User: The target is a bacterial SH3 domain-containing protein.

Target sequence: VLGDSPQAAKKAIQEKARTAAGSPLLLVEYRYVTAKVLIVRQNPKALSPELGRLSFGKAVKLLKKENDFALVLWTDSESGAEIQGWVFARHLGKFN

Starting minibinder: MKLSKEEYKFYRKEFIKDFKKALKKKGKDLSPKEKKEAIKNAEEFFDEGVKKLGAAFVDAINFN

A model of the two together, with the target as the first chain:
């Protein structure tokens, strides 16, 4: 339940989230795109076939890193399909 | 666990406010249209995250 102030509401939500989450791994799993266009590729190589593109602000789940590339997973909002591919890791930002 | 409507509105607003700071810092090359799309992407992530994880989502992305 919200308190009378934004600060009290924030604390109440944080307590509920902490209790419900059960695992800190959720915090380290997600990134967002910080490039205008981030190309998603089939393999962790610059010339690997392009699978798609992500725009700034798209969130992805980080599965692993390999050199300059990161394997990411996201759910396509329209189809609901889970999609996986390799992106240039420097264009992924951490939340916080 | 569920967020109340008031809690949802508050944390959504705070998340987007923080995202806009990052957008200003890292998205200097984006056009006004591309900035609108970026904000929409962030809104979608917040909404889907809360749908899947409830209140735990807010802690996972804003307060570690």
């Amino acid at each position: 339940v919200l308190g009378d102030s934004p600060q009290a509401a924030k604390k109440a939500i944080q307590e509920k989230a902490r209790t419900a989450a059960g695992s800190p791994l959720l915090l380290v799993e997600y990134r967002y795109v910080t490039a205008k266009v981030l190309i998603v590729r089939q393999n962790p190589k610059a010339l690997s076939p392009e699978l798609g593109r992500l725009s700034f602000g798209k969130a992805v789940k980080l599965l692993k890193k390999e050199n300059d590339f990161a394997l990411v997973l996201w759910t396509d909002s329209e189809s609901g399909a889970e999609i996986q591919g390799w992106v240039f890791a420097r264009h992924l930002g951490k939340f916080n | 666990m569920k967020l109340s409507k008031e809690e949802y509105k508050f944390y959504r607003k705070e998340f987007i406010k923080d995202f806009k700071k990052a957008l200003k810092k890292k998205g200097k090359d984006l056009s006004p249209k591309e900035k609108k799309e970026a904000i929409k992407n962030a809104e979608e992530f917040f909404d889907e995250g809360v749908k899947k994880l409830g209140a735990a989502f807010v802690d996972a992305i804003n307060f570690n």

Reply: All structures and binding effects here are computed, and only experiments could confirm them.

User: Binder D59, in helix 3, rests against target A17 and R18. Before I order D59F, does it hurt binding?

Reply: No, it's predicted to be essentially neutral. The ring lies against target I13 instead, apparently trading one contact for another. The starting design remains the current lead.

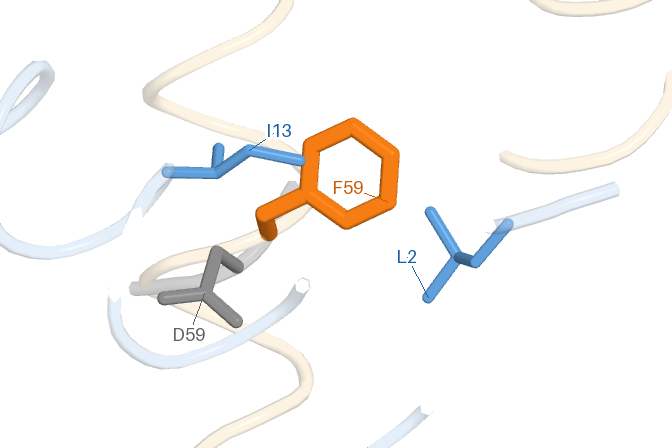
D59F with target L2 and I13, the old binder overlaid on the new pose; old side chains are gray, new ones orange and target residues blue. Throughout, dashed lines are the polar contacts of just the one model drawn; a bond that most other predictions lack is treated as absent in the text.

User: In helix 2, binder E34 forms a salt bridge with target K36, and E37 hydrogen-bonds to target S55. In helix 3, A60 touches target L26 and L27. Would a variant with E34R, E37L and A60V bind weaker or stronger?

Reply: Weaker, the predictions say. R34 and L37 keep their neighbors but lose the polar bonds, while V60 adds target P24. Placing a positive charge beside K36 may cost more than the added packing returns, though no change is isolated.

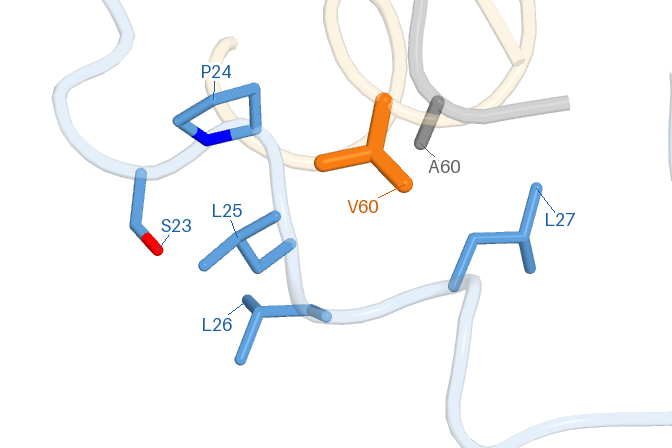
A60V with target S23, P24, L25, L26 and L27.

User: Binder A42, in helix 2, only grazes target G57. Is A42P an upgrade?

Reply: No, a large predicted downgrade, with no reliable binding pose. Proline lacks the backbone NH a helix needs, so it probably distorts this stretch of the binding face.

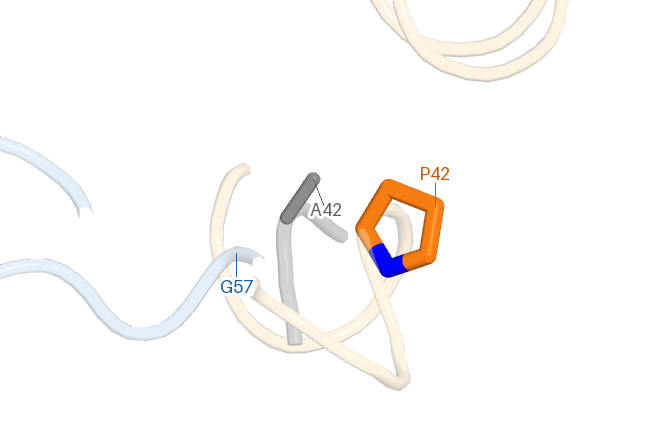
A42P near target G57, with the variant overlaid on the earlier pose.

User: Binder F19, in helix 1, sits against target Y32, F56 and G57. Is binding worse or better with F19Y?

Reply: Much worse in the model, which cannot place the binder with confidence. Tyrosine adds only a hydroxyl, so this largely aromatic site may have no room or partner for a polar group.

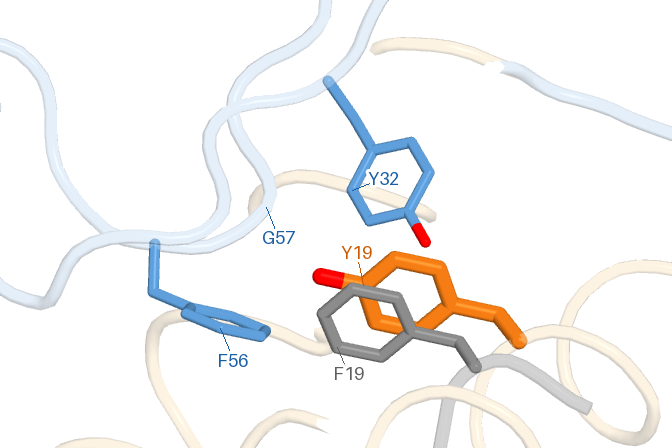
F19Y with target Y32, F56 and G57.

User: Binder E6 has no stable target contact, F15 touches target F95, and F45 meets target Y30, A59 and F95. Does combining E6V, F15L and F45L hurt binding?

Reply: Yes, predicted binding suffers badly, and no dependable pose emerges. Removing two rings around target F95 may leave it poorly covered, but the blame can't be assigned from this variant.

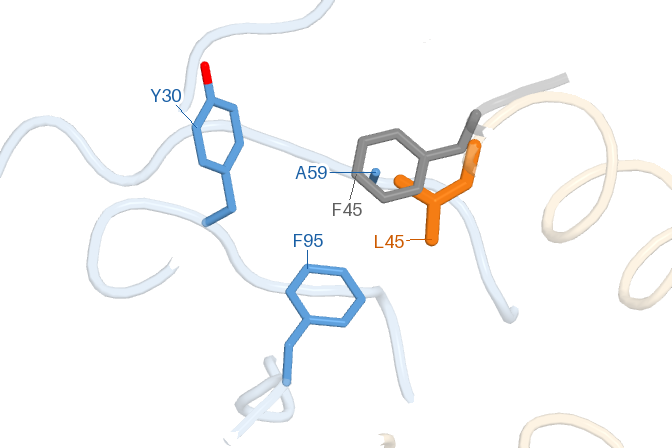
F45L, one of the combined changes, with target Y30, A59 and F95.

User: Back to binder E37 and its hydrogen bond to target S55. Would E37F bind weaker than the current lead, or stronger?

Reply: Probably neither; the predictions are roughly equal. F37 leans on S55 without bonding to it, which suggests that hydrogen bond is dispensable.

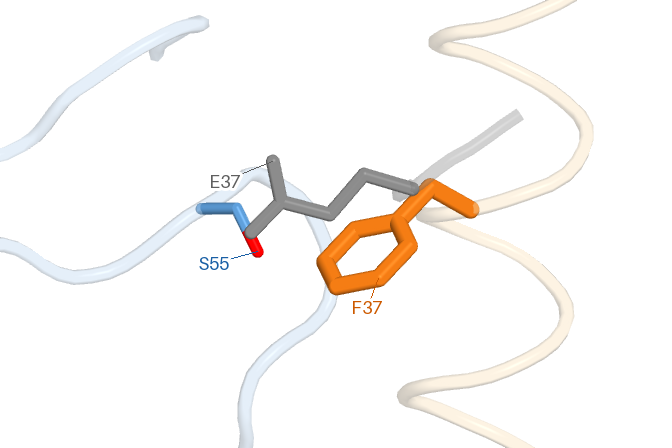
E37F with target S55.

User: Binder A56, in helix 3, nestles against target A17 and A20. Is A56D an upgrade?

Reply: No, a predicted downgrade. D56 holds no lasting contact with the target. Two alanines offer a carboxylate nothing to pair with, so it probably prefers water.

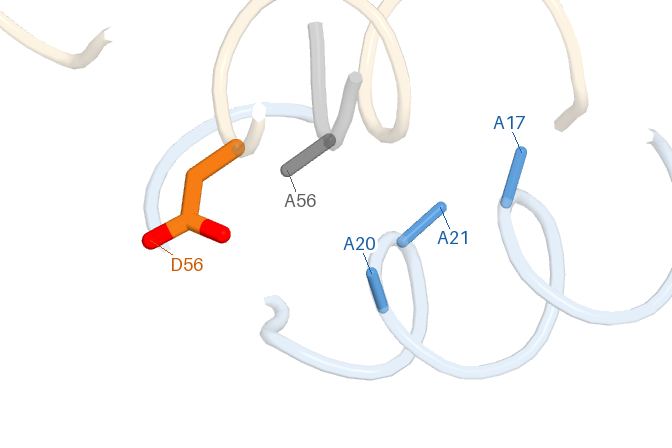
A56D with target A17, A20 and A21.

User: Is binding worse or better with F45L alone, at the helix 2 position touching target Y30, A59 and F95?

Reply: Worse, by prediction, and the pose becomes uncertain. Leucine is hydrophobic but lacks the broad, flat face that likely suits these two target rings. The earlier combination falls further, so F45L probably explains only part of that loss.

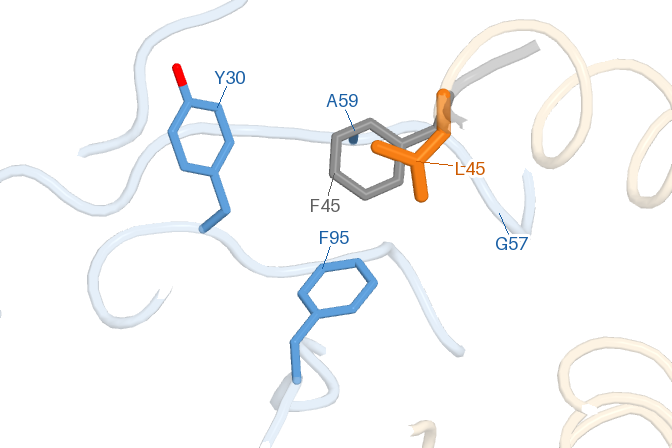
F45L with target Y30, G57, A59 and F95.

User: Binder K26, in helix 1, lies along target T34 and F56. Before I order K26S, does it hurt binding?

Reply: Yes, predicted binding suffers greatly, leaving no trustworthy pose. Lysine's long carbon chain probably helps cover F56, and serine is too short to do that.

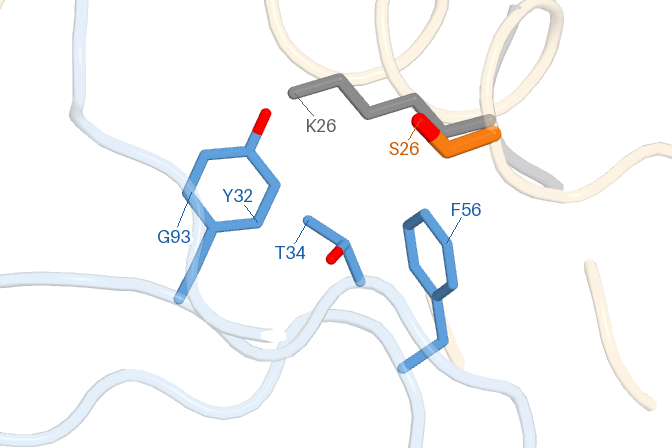
K26S near target Y32, T34, F56 and G93, with the variant overlaid on the earlier pose.

User: Binder E7 touches target I13, E34 pairs with target K36, and D59 meets target A17 and R18. Would E7D, E34L and D59E together bind weaker or stronger?

Reply: Far weaker, the model suggests, with no convincing pose. L34 cannot form the salt bridge and D7 has less reach; either could contribute.

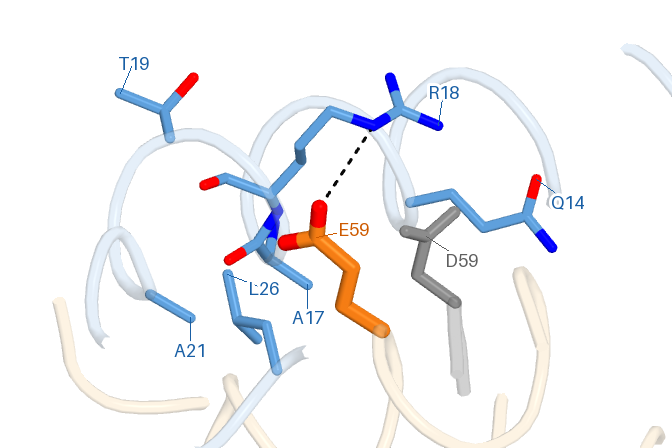
D59E, one of the combined changes, with target Q14, A17, R18, T19, A21 and L26.

User: Is D59E an upgrade by itself, replacing that aspartate beside target A17 and R18?

Reply: No, more of a predicted sidegrade. E59 keeps the charge and the contact with A17. That points to E7D, E34L or the combination as the source of the previous loss.

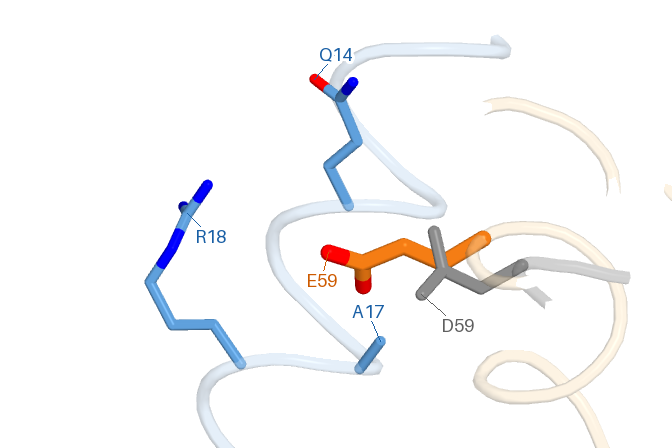
D59E with target Q14, A17 and R18.

User: Binder A22, in helix 1, hardly reaches target Y32 and F56. Is binding worse or better with A22V?

Reply: Better, as computed. V22 settles against Y32, probably because it extends a little further than alanine. Neighbors adjust too: binder F63 gains target Y32 and F95, and binder N62 forms a backbone hydrogen bond with target N96, while binder F15 and F19 lose F95 and Y32, respectively. This variant becomes the current lead.

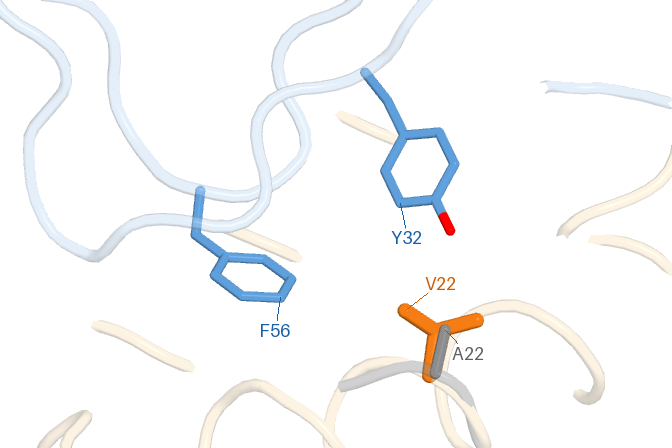
A22V with target Y32 and F56.

User: Binder A42 still only brushes target G57. Does adding A42Q hurt binding?

Reply: No, it's predicted to help. Q42 hydrogen-bonds to the backbone of G57. Glycine leaves its backbone accessible, and glutamine can reach it while suiting a helix, which plausibly explains the gain. The pose shifts, restoring the binder's F15 and F19 contacts but losing the bond from E37 to target S55. The current lead now carries A22V and A42Q.

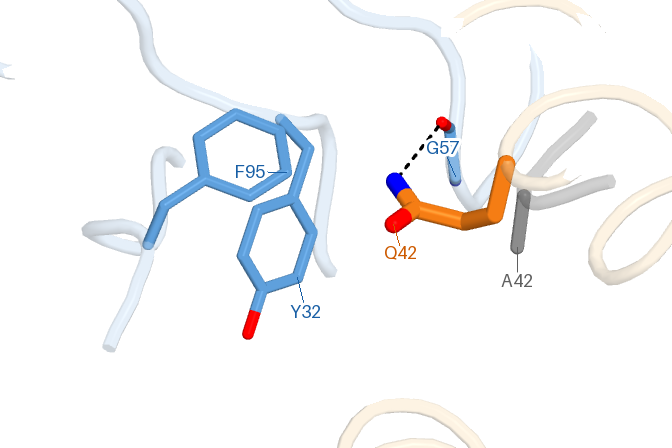
A42Q with target Y32, G57 and F95.

User: In this lead, binder F15 touches target F95, while D59 and N62 have no consistent target contact. Would F15L, D59F and N62L together bind weaker or stronger?

Reply: Stronger, according to the predictions. L15 keeps F95, F59 covers target A17 and L26, and L62 makes a backbone hydrogen bond to target N96. The pose shifts again, bringing binder A55, V58 and I61 against target K16, I13 and F95, respectively. A better seated helix 3 may be the reason, but no single change earns the credit, and D59F alone is neutral in the starting design. All three join the current lead.

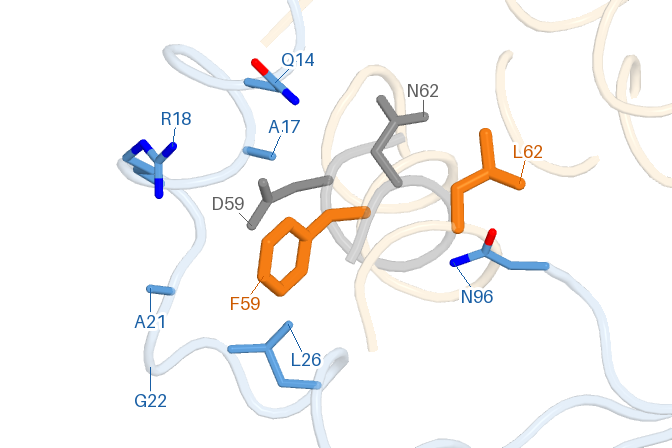
D59F and N62L with target Q14, A17, R18, A21, G22, L26 and N96.

User: Binder K26 now rests on target F56. Is K26Y an upgrade?

Reply: No, a sidegrade in the predictions, so the lead keeps lysine. Y26 also covers F56, and binder V22 gains contact there. Set beside K26S, this suggests that size matters more than charge.

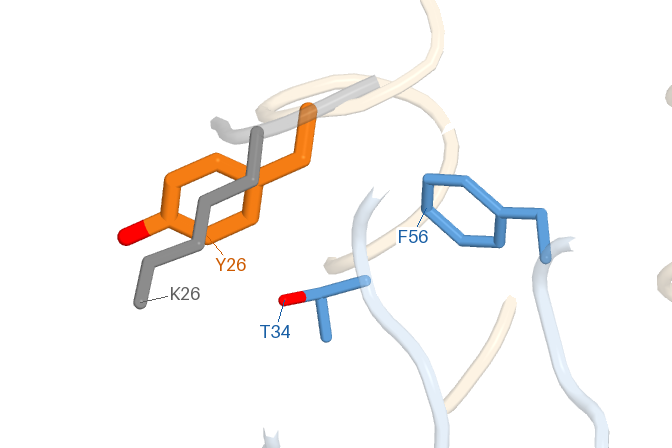
K26Y with target T34 and F56.

User: Binder E6 still makes no lasting target contact. Is binding worse or better with E6P?

Reply: Neither; predicted binding is unchanged. P6 just skims target L2. Unlike position 42, this site is peripheral and near the start of its helix, where proline is usually easier to accommodate.

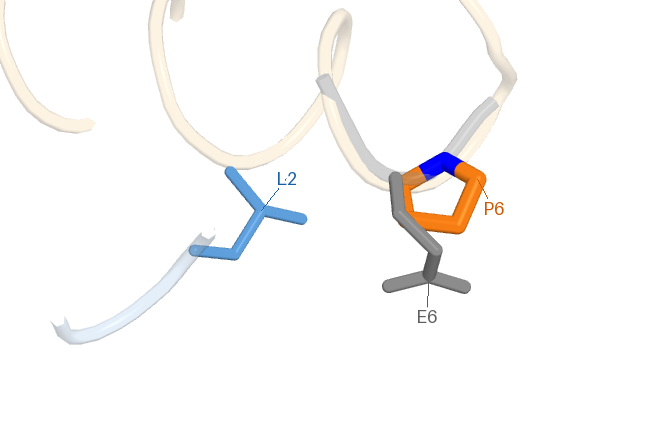
E6P with target L2, the old binder overlaid on the new pose.

User: Binder V22 presses against target Y32. Before I order V22S, does it hurt binding?

Reply: No, the computed effect is essentially neutral. S22 still touches Y32 and adds a hydrogen bond to it, which may offset the smaller nonpolar surface. Binder K26 also regains target T34. The lead keeps valine.

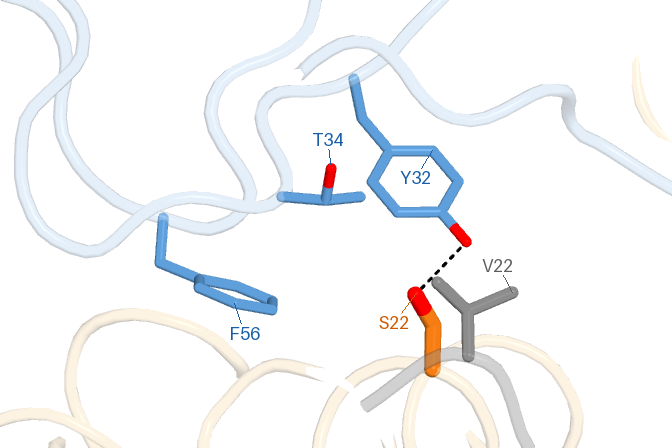
V22S with target Y32, T34 and F56.

User: Binder E6 is clear of the target, F19 sits on target Y32, F56 and G57, and L53 touches target L25. Would E6K, F19N and L53I bind weaker or stronger?

Reply: Weaker, going by the model. K6 makes no stable contact, N19 only grazes Y32, and I53 loses L25. Binder E7 and A55 also lose target K16. The missing ring at 19 is a likely cause, consistent with F19Y, but the changes aren't separated.

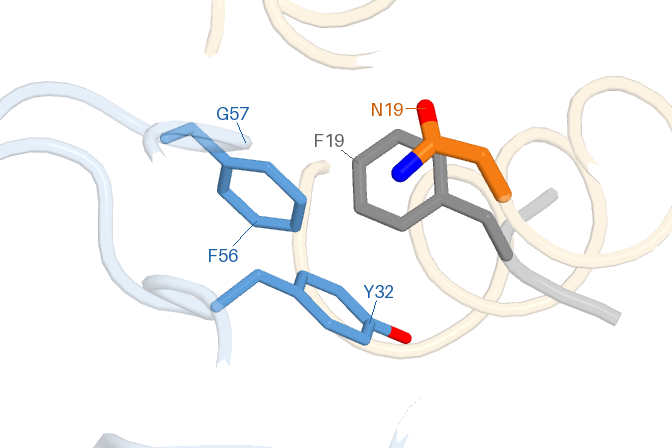
F19N with target Y32, F56 and G57.

User: Binder L3, in the opening loop, lightly touches target I13 and K16. Is L3F an upgrade?

Reply: No, another predicted sidegrade. F3 makes fuller contact with both, but binder E7 loses its packing against K16, so the effects may cancel. The lead keeps leucine.

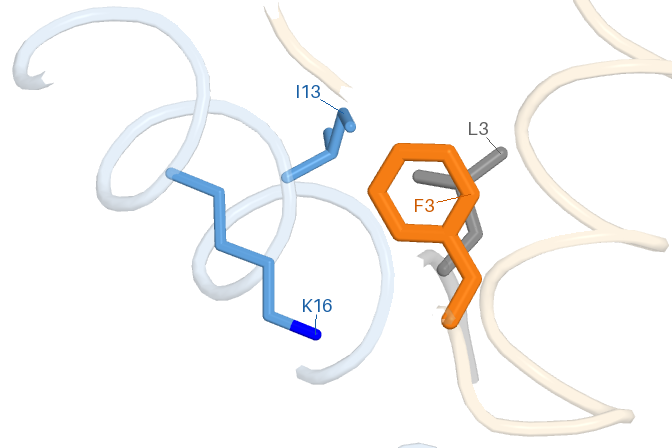
L3F with target I13 and K16.

User: Which design comes out best, and what does this target want?

Reply: The best carries F15L, A22V, A42Q, D59F and N62L. It is predicted to bind far better than the start, with a confidently modelled interface.

Final sequence: MKLSKEEYKFYRKELIKDFKKVLKKKGKDLSPKEKKEAIKNQEEFFDEGVKKLGAAFVFAILFN

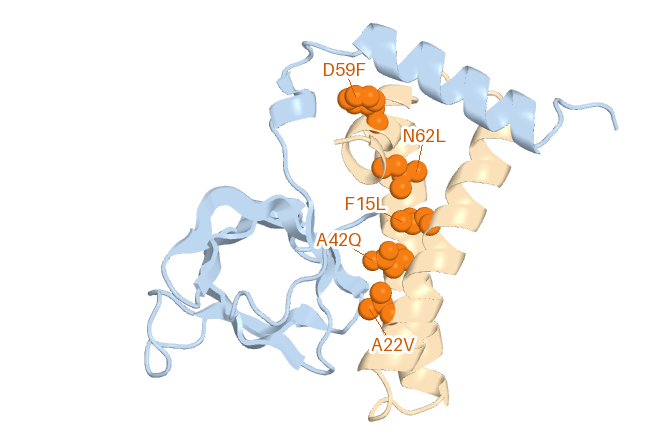
The final complex, with the target pale blue, the binder pale orange and side chains that differ from the start as orange spheres.

The predictions favor covering the target's aromatic residues. Keep phenylalanine at binder 19, against target Y32, F56 and G57, and at binder 45, against target Y30, A59 and F95. Binder 26 needs enough bulk to reach target F56, as lysine or tyrosine has, while valine or serine at binder 22 can engage target Y32.

Among polar contacts, they favor glutamine at binder 42, bonding to the target's G57 backbone. Binder N41 bonds to target S55 and the F56 backbone, though its importance is untested. Binder E34 pairs with target K36 and looks worth keeping, although both variants that lose it carry other changes. In helix 3, the best design sets V58 against target I13, F59 against target A17 and L26, and I61 against target Y30 and F95.

Binder positions 3, 6 and 37 appear more forgiving. The predictions argue against proline at binder 42, polar replacements at 19, leucine at 45, serine at 26 and aspartate at 56.